# A nanobody on the helical face of uL22c

The surface this nanobody covers is mostly helical, with a little strand and loop at its edges, and it mixes hydrophobic, polar and charged side chains. It belongs to the large ribosomal subunit protein uL22c from Nitzschia. All structures and binding effects here come from computation, not measurement.

Target sequence: MKKLKKSTFTIKYIKMSPYKLRRVANQLKNCSYKQALKILEFSSYRAAFPLWKTLNSFVSNIIYQQNIKVDNIFIEQIFINEGPKQKKFRIASRGRIHKILKSTSHITMTLKYNI

Starting nanobody: QVQLVETGGGSVQAGDSLTLSCAASERTFSLILMGWYRQVPGKEREPVAALPIFFGITNYADSVEGRFTISRDNAKNTMYLRMSSLKPEDTAVYYCAAVLLRSYYELKQYWGQGTQVTVSS

The two are predicted to dock like this:
């Protein structure tokens, strides 16, 4: 008999705005791992790749922790929180320095799986 | 089909160092996990260290953190486990493991044959 487990993971400081990430992440709610990968592979949004990398990073942690005895991975919950803005400086015309604020985000997923 | 070959095992004394190597037969972008596990006879395999393939931090078992270092040479398609300050309780068969995302989004797991590490007091 297989046990059902849940794990929640967060990765912080992704260099992309929460808005851009949320529009793709919202499509992943209540999807199986396979469904989520299909959505991300065929998405035209730039946010698909960071989410793909994040999803597979969390899955690798589950596989490691559960001694490679993992089945039926499902995304129960995913949400994006706003992170701190990063300062960037660029040299503009006439040698001026412009300060630019770049958004960051924190991605949290709750994954269900059987062991 | 991925083949994993471990080398570098042997017998050493407590306090010594060893470096294990795991060569993979092919490079793949579908790799989900690559890491080291160990098994003492009569017990289940336990995780030792896992390499971050994407985002994330290298994972170590509490018993080896600070003493073992996992790394990868992508050019040689080889993973390493540098084991320092070895203790008799580190005696086990060490296995290289890989999990790949295959066709139709199936996860497939592969194990090496294992290499013996023996640490005498």
């Amino acid at each position: 008999m297989k046990k059902l487990k849940k794990s929640t993971f967060t990765i912080k400081y992704i260099k992309m705005s929460p808005y851009k990430l949320r529009r793709v992440a919202n499509q992943l709610k209540n999807c199986s791992y396979k469904q989520a990968l299909k959505i991300l592979e065929f998405s035209s949004y730039r946010a698909a790749f960071p989410l793909w990398k994040t999803l597979n990073s969390f899955v690798s942690n589950i596989i490691y922790q559960q001694n490679i005895k993992v089945d039926n991975i499902f995304i129960e919950q995913i949400f994006i929180n706003e992170g701190p803005k990063q300062k960037k400086f660029r040299i503009a015309s006439r040698g001026r320095i412009h300060k630019i604020l770049k958004s960051t985000s924190h991605i949290t997923m709750t994954l269900k799986y059987n062991i | 089909q991925v083949q994993l070959v471990e080398t570098g095992g042997g017998s050493v004394q407590a306090g010594d160092s060893l470096t294990l190597s795991c060569a993979a037969s092919e490079r793949t972008f579908s790799l989900i996990l690559m890491g080291w596990y160990r098994q003492v006879p009569g017990k289940e395999r336990e995780p030792v260290a896992a390499l971050p393939i994407f985002f994330g931090i290298t994972n170590y078992a509490d018993s080896v953190e600070g003493r073992f270092t996992i790394s990868r040479d992508n050019a040689k398609n080889t993973m390493y486990l540098r084991m320092s300050s070895l203790k008799p309780e580190d005696t086990a068969v060490y296995y290289c493991a890989a999990v790949l995302l295959r066709s139709y989004y199936e996860l497939k797991q592969y194990w090496g044959q294992g290499t013996q590490v023996t640490v005498s007091s």

Residues are numbered sequentially along each chain, not by an antibody scheme. Mutations are always in the binder, and each design is compared with the current lead, initially the starting nanobody.

## The Glu41 patch and the CDR2 loop

What does mutating tyrosine 105 to isoleucine do? This CDR3 tyrosine lies against the target's Lys34, Leu37 and Lys38 and hydrogen-bonds to Glu41.

Result: The predicted effect is negative. Isoleucine only grazes the patch and cannot donate a hydrogen bond, so it is probably too short and too nonpolar here.

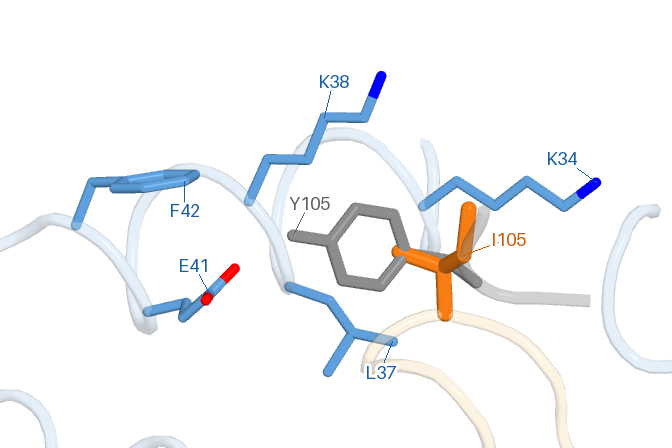
Tyrosine 105 to isoleucine near Lys34, Leu37 and Glu41, with the old side chain gray, the new one orange and target residues blue. Dashes in these pictures mark polar contacts in a single prediction; the description keeps to bonds found in a majority of the models.

How about phenylalanine 55 to leucine with asparagine 59 to valine? In CDR2, Phe55 meets the target's Ile11, Ile14, Lys53, Thr54 and Ser57, while Asn59 rests on Tyr64.

Result: Together they have a negative predicted effect. Val59 still meets Tyr64, but Leu55 reaches only Ile11 and Ser57. The lost ring may be responsible, though neither mutation is isolated.

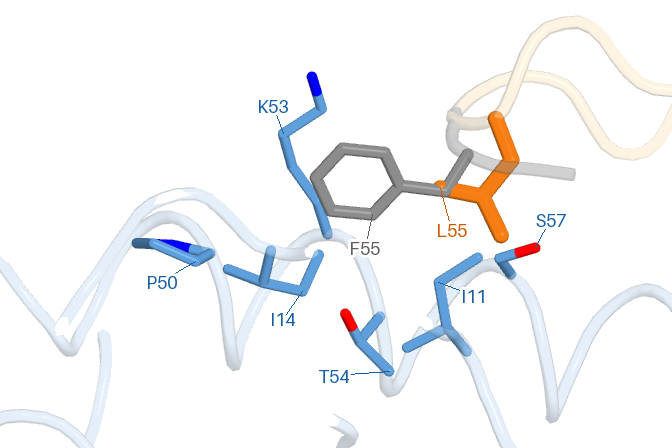
Phenylalanine 55 to leucine beside the target's Ile11, Ile14, Lys53 and Ser57.

What follows from tyrosine 105 to tryptophan, at the residue that covers the target's Lys34, Leu37 and Lys38 and bonds to Glu41?

Result: The predicted effect is positive, and this design becomes the current lead. Tryptophan keeps those contacts and also lies against Glu41 and Phe42. Its broader ring likely covers more surface while still supplying a hydrogen-bond donor.

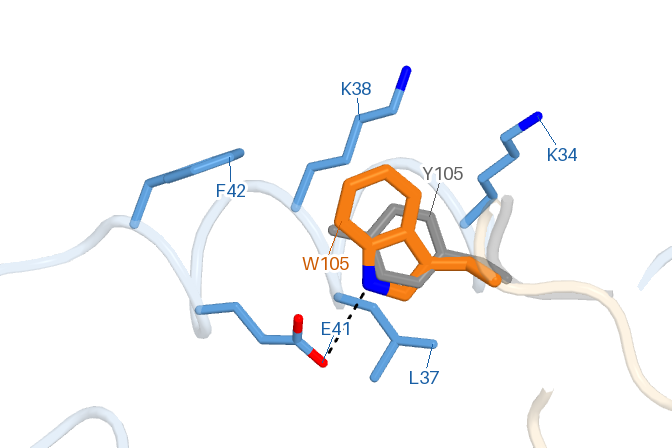
Tyrosine 105 to tryptophan among the target's Leu37, Lys38, Glu41 and Phe42.

## Around Tyr64, Lys34 and Trp52

What happens with alanine 50 to valine and glycine 56 to serine, both in CDR2? Ala50 touches the target's Tyr64, and Gly56 has no lasting contact.

Result: The predicted effect is strongly negative, and the complex cannot be modelled reliably. A branched side chain at 50 or the loss of a flexible glycine might distort the loop, but no contacts are available to tell.

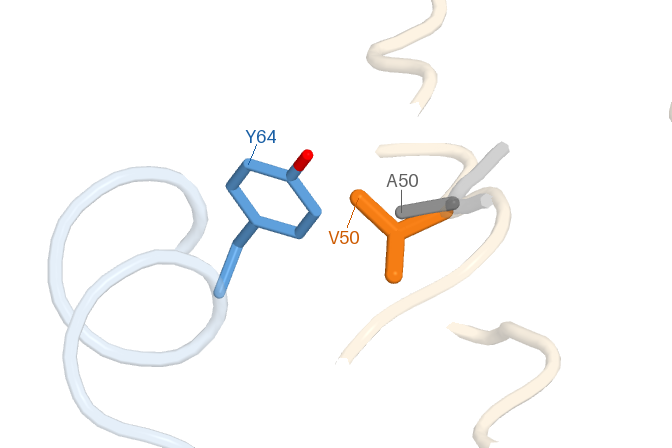
Alanine 50 to valine next to the target's Tyr64.

What about lysine 108 to glutamate, at a CDR3 position with no consistent target contact?

Result: This mutation has a positive predicted effect and joins the current lead. Glu108 makes no steady contact either, but the binder's Glu106 gains a salt bridge to Lys34, while its Phe54 leaves Lys53. The charge reversal may suit a lysine-rich target.

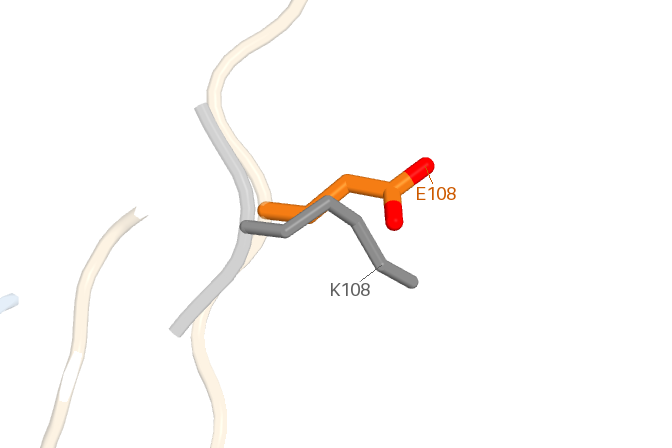
Lysine 108 to glutamate, with no target residue close enough to draw.

How does leucine 33 to lysine fare alongside tryptophan 105 to tyrosine? Leu33, in CDR1, nestles against the target's Ile63, Tyr64 and Ile68, and Trp105 covers the Glu41 patch.

Result: No dependable binding arrangement emerges, and the predicted effect is strongly negative. The starting nanobody docks with Tyr105, so a charge among hydrophobic neighbours at 33 is the likelier cause, though it is not tested alone.

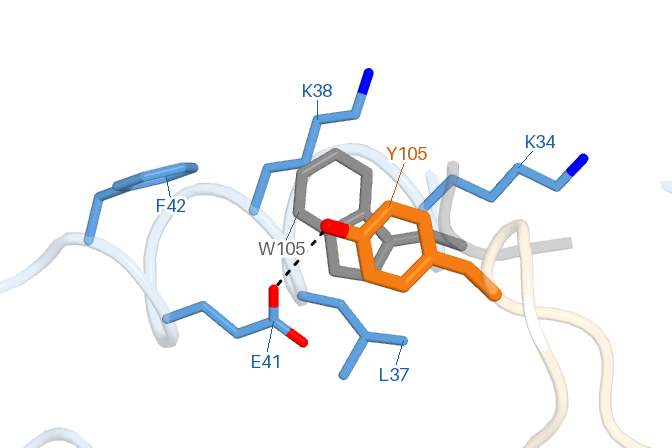
Tryptophan 105 to tyrosine near the target's Lys34, Leu37, Glu41 and Phe42.

What comes of tyrosine 104 to arginine? This CDR3 tyrosine just brushes the target's Lys34.

Result: The predicted effect is neutral, and the current lead stays. Arg104 finds no regular partner. The binder shifts, with Leu33 trading the target's Ile63 and Ile68 for Ser60, and framework residues Trp36 and Ala49 forming backbone hydrogen bonds to Tyr64. Position 104 seems peripheral.

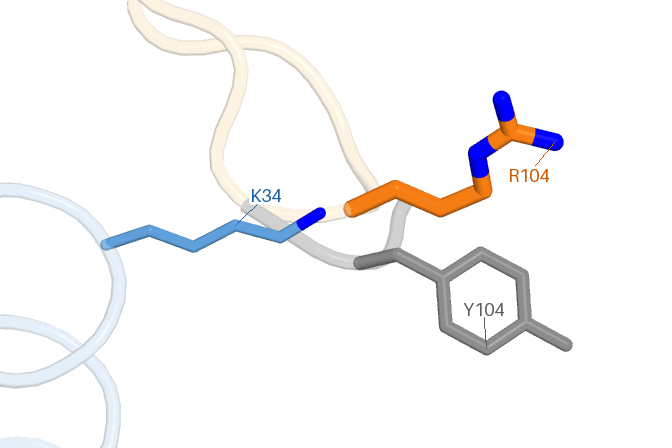
Tyrosine 104 to arginine beside the target's Lys34.

What if the mutation is phenylalanine 54 to arginine? This CDR2 ring sits against the target's Trp52, Asn56, Ser57 and Ser60.

Result: A strongly negative effect is predicted, with no trustworthy placement of the binder. Arginine probably replaces the ring's nonpolar packing poorly, and it brings a positive charge near the target's Lys53.

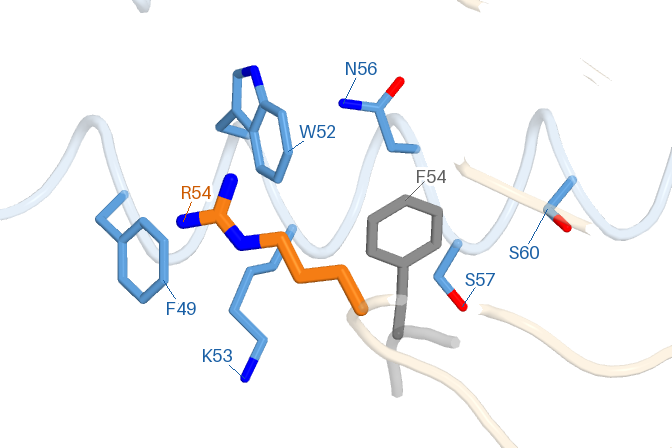
Phenylalanine 54 to arginine, laid onto the earlier design's pose, near the target's Trp52, Lys53 and Asn56.

## The central helix and its CDR3 flank

How do proline 52 to leucine and glutamine 109 to leucine work together? Pro52, in CDR2, has no stable contact, and Gln109, in CDR3, leans on the target's Ile68.

Result: The predicted effect is positive, and both mutations enter the current lead. Leu52 meets the target's Ser57, while Leu109 skims Ile63 and Asn67. The binder shifts, moving Leu33 from Ile63 and Ile68 to Ser60 and Asn61, and Trp36 gains a backbone hydrogen bond to Tyr64. It may sit better this way, but neither mutation can claim the credit alone.

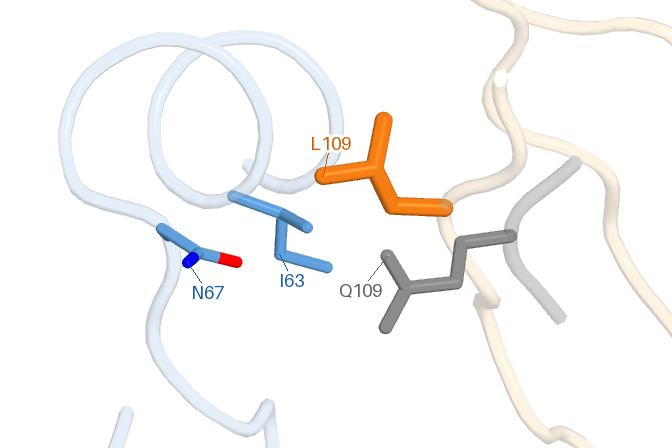
Glutamine 109 to leucine near the target's Ile63 and Asn67, with the old binder laid onto the new pose.

What does tryptophan 105 to tyrosine do by itself now? The tryptophan covers the target's Leu37, Lys38 and Phe42 and bonds to Glu41.

Result: The predicted effect is neutral, so Trp105 stays. Tyrosine keeps the Glu41 bond, loses Phe42 and picks up Lys34, while the binder's Tyr37 and Arg45 engage Asn67. In this setting, either ring with a donor appears to serve.

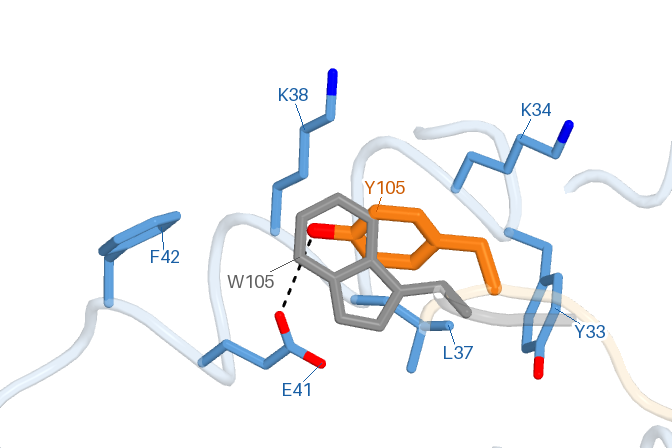
Tryptophan 105 to tyrosine beside the target's Lys34, Leu37, Lys38 and Glu41.

And isoleucine 32 to threonine combined with tryptophan 105 to tyrosine? Ile32, in CDR1, touches the target's Asn56 and Ser60, and Trp105 spans the Glu41 patch.

Result: Again the predicted effect is neutral. Thr32 hydrogen-bonds to Ser60, and Tyr105 holds Leu37 and its Glu41 bond. The new polar contact may offset lost packing.

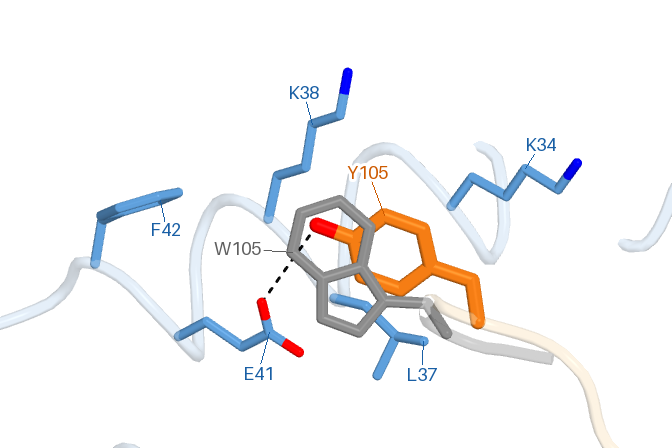
Tryptophan 105 to tyrosine by the target's Leu37 and Glu41.

What of phenylalanine 54 to threonine with tryptophan 105 to phenylalanine? Phe54 now rests on the target's Trp52 and Lys53, and Trp105 bonds to Glu41.

Result: For this pair the predicted effect is negative. Thr54 hydrogen-bonds to Ser57 but leaves Trp52 and Lys53. Phe105 touches Leu37 and Glu41 yet has no donor to offer. Either loss could matter.

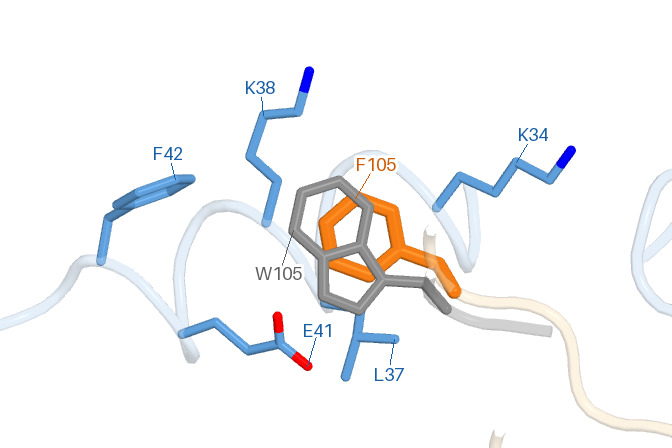
Tryptophan 105 to phenylalanine near the target's Leu37, Glu41 and Phe42.

What happens in CDR3 with leucine 101 to phenylalanine and leucine 107 to lysine? Leu101 contacts the target's Trp52, and Leu107 sits among Tyr33, Val59 and Ile63.

Result: The predicted effect is negative. Phe101 adds Asn56, and Lys107 hydrogen-bonds to Tyr33 and Asn56 but loses Val59. The binder's Asn59 also drops its bonds to Asn61 and Gln65. Placing a charge in a hydrophobic site may cost more than the new bonds repay, although Phe101 could contribute.

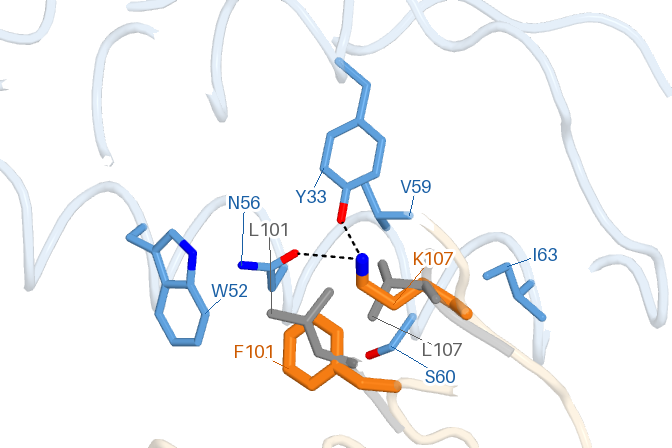
Leucine 107 to lysine and leucine 101 to phenylalanine among the target's Tyr33, Trp52, Asn56 and Val59.

## Along the helix from Lys53 to Tyr64

How does the binder take isoleucine 32 to leucine with alanine 50 to phenylalanine? Ile32 lies on the target's Asn56 and Ser60, and Ala50 on Tyr64.

Result: The predicted effect is neutral, leaving the current lead in place. Leu32 keeps the same partners, and Phe50 adds Asn61 as the binder's Leu33 and Asn59 lose it. Position 50 apparently has room for a ring in this pose.

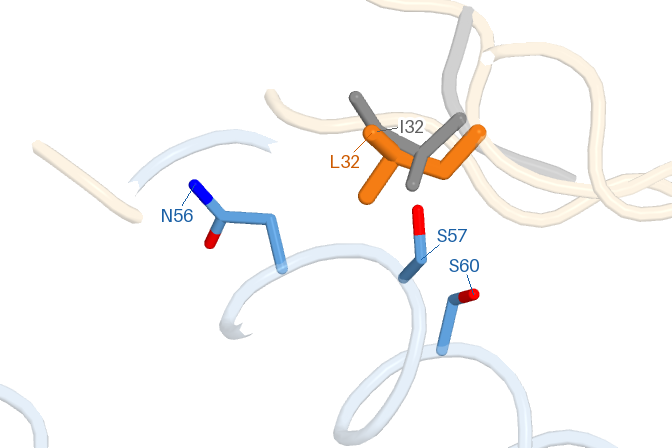
Isoleucine 32 to leucine near the target's Asn56 and Ser60.

What about leucine 52 to phenylalanine with leucine 109 to threonine? Leu52 touches the target's Ser57, and Leu109 lightly meets Ile63 and Asn67.

Result: Here the predicted effect is strongly negative. Phe52 reaches Ser60, Asn61 and Tyr64, Thr109 only grazes Ile63, and the binder's Asn59 loses its hydrogen bonds. The ring might crowd the interface, but the contacts do not explain so large a drop.

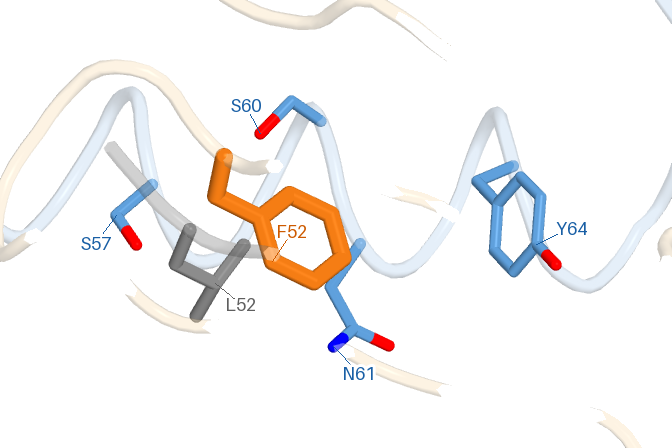
Leucine 52 to phenylalanine beside the target's Ser57, Ser60, Asn61 and Tyr64.

What does leucine 107 to proline do, where leucine fits against the target's Tyr33, Val59 and Ile63?

Result: Its predicted effect is neutral, and Leu107 is kept. Proline holds the same partners, suggesting that a compact nonpolar side chain is enough.

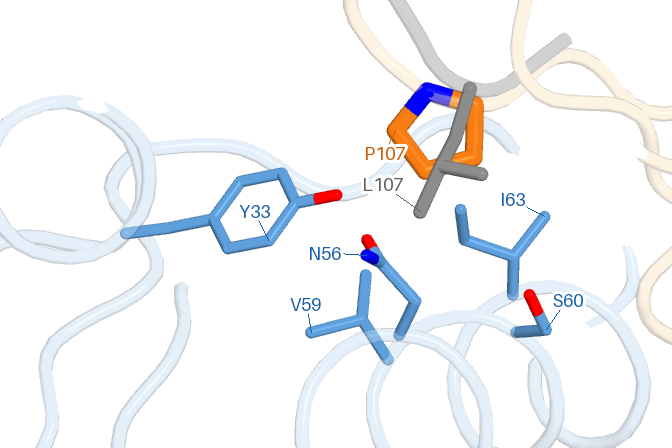
Leucine 107 to proline among the target's Tyr33, Val59 and Ile63.

What follows from phenylalanine 55 to threonine? The ring contacts the target's Ile11, Lys53, Thr54 and Ser57.

Result: The predicted effect is strongly negative. Threonine retains only Ile11. As with leucine earlier, a smaller side chain seems unable to span the space between strand and helix.

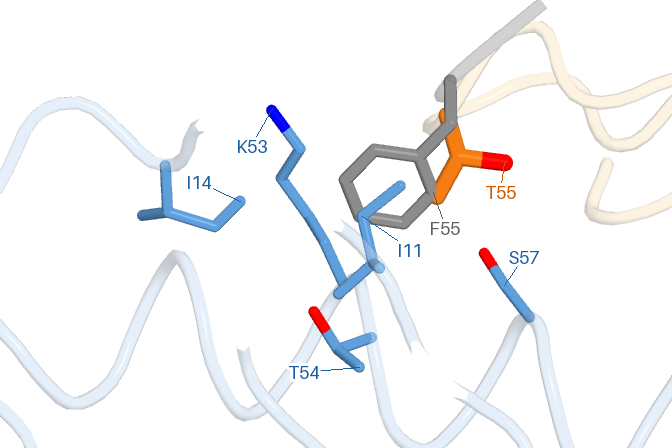
Phenylalanine 55 to threonine near the target's Ile11, Lys53, Thr54 and Ser57.

How does isoleucine 32 to threonine fare alone, at the residue touching the target's Asn56 and Ser60?

Result: A neutral effect is predicted, so Ile32 stays. Threonine exchanges packing for a hydrogen bond to Ser60, plausibly an even trade on this polar stretch.

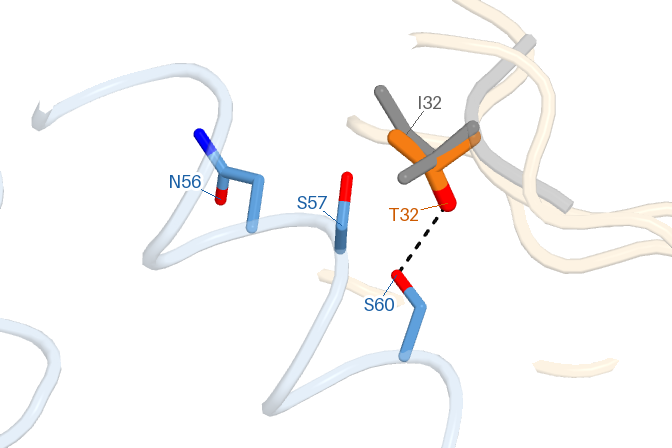
Isoleucine 32 to threonine beside the target's Asn56 and Ser60.

And isoleucine 32 to valine, at that same contact with the target's Asn56 and Ser60?

Result: The predicted effect is neutral, and the current lead is unchanged. Valine keeps both partners, so isoleucine's extra carbon appears dispensable.

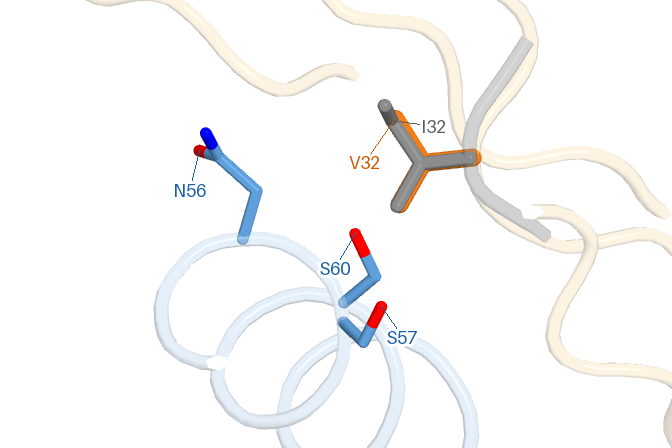
Isoleucine 32 to valine against the target's Asn56 and Ser60.

## The whole interface

The best design carries tyrosine 105 to tryptophan, lysine 108 to glutamate, proline 52 to leucine and glutamine 109 to leucine. Its predicted binding is far better than the start's, and its interface is modelled with confidence.

Final nanobody: QVQLVETGGGSVQAGDSLTLSCAASERTFSLILMGWYRQVPGKEREPVAALLIFFGITNYADSVEGRFTISRDNAKNTMYLRMSSLKPEDTAVYYCAAVLLRSYWELELYWGQGTQVTVSS

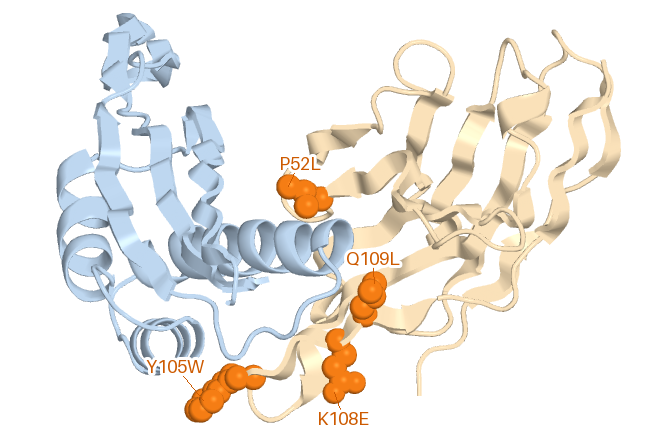
The final complex, with the target pale blue, the binder pale orange and side chains that differ from the start as orange spheres.

The predictions favor aromatic rings at binder positions 54 and 55, against the target's Trp52, Lys53 and Ile11. At 105 they favor a ring that can donate a hydrogen bond to Glu41, either tryptophan or tyrosine. Nonpolar side chains suit 33, beside the target's Tyr64, and 107, against Tyr33, Val59 and Ile63. The framework also holds Tyr64, and the binder's Asn59 bonds to Asn61 and Gln65. Glutamate is preferred to lysine at 108, and the leucines at 52 and 109 are supported as a pair. Positions 32 and 104 tolerate the substitutions tried.

The predictions argue against arginine at 54, threonine at 55 and isoleucine at 105. With less certainty, because they appear only in paired mutations, they also disfavor lysine at 33 or 107, Val50 with Ser56, and Phe52 with Thr109.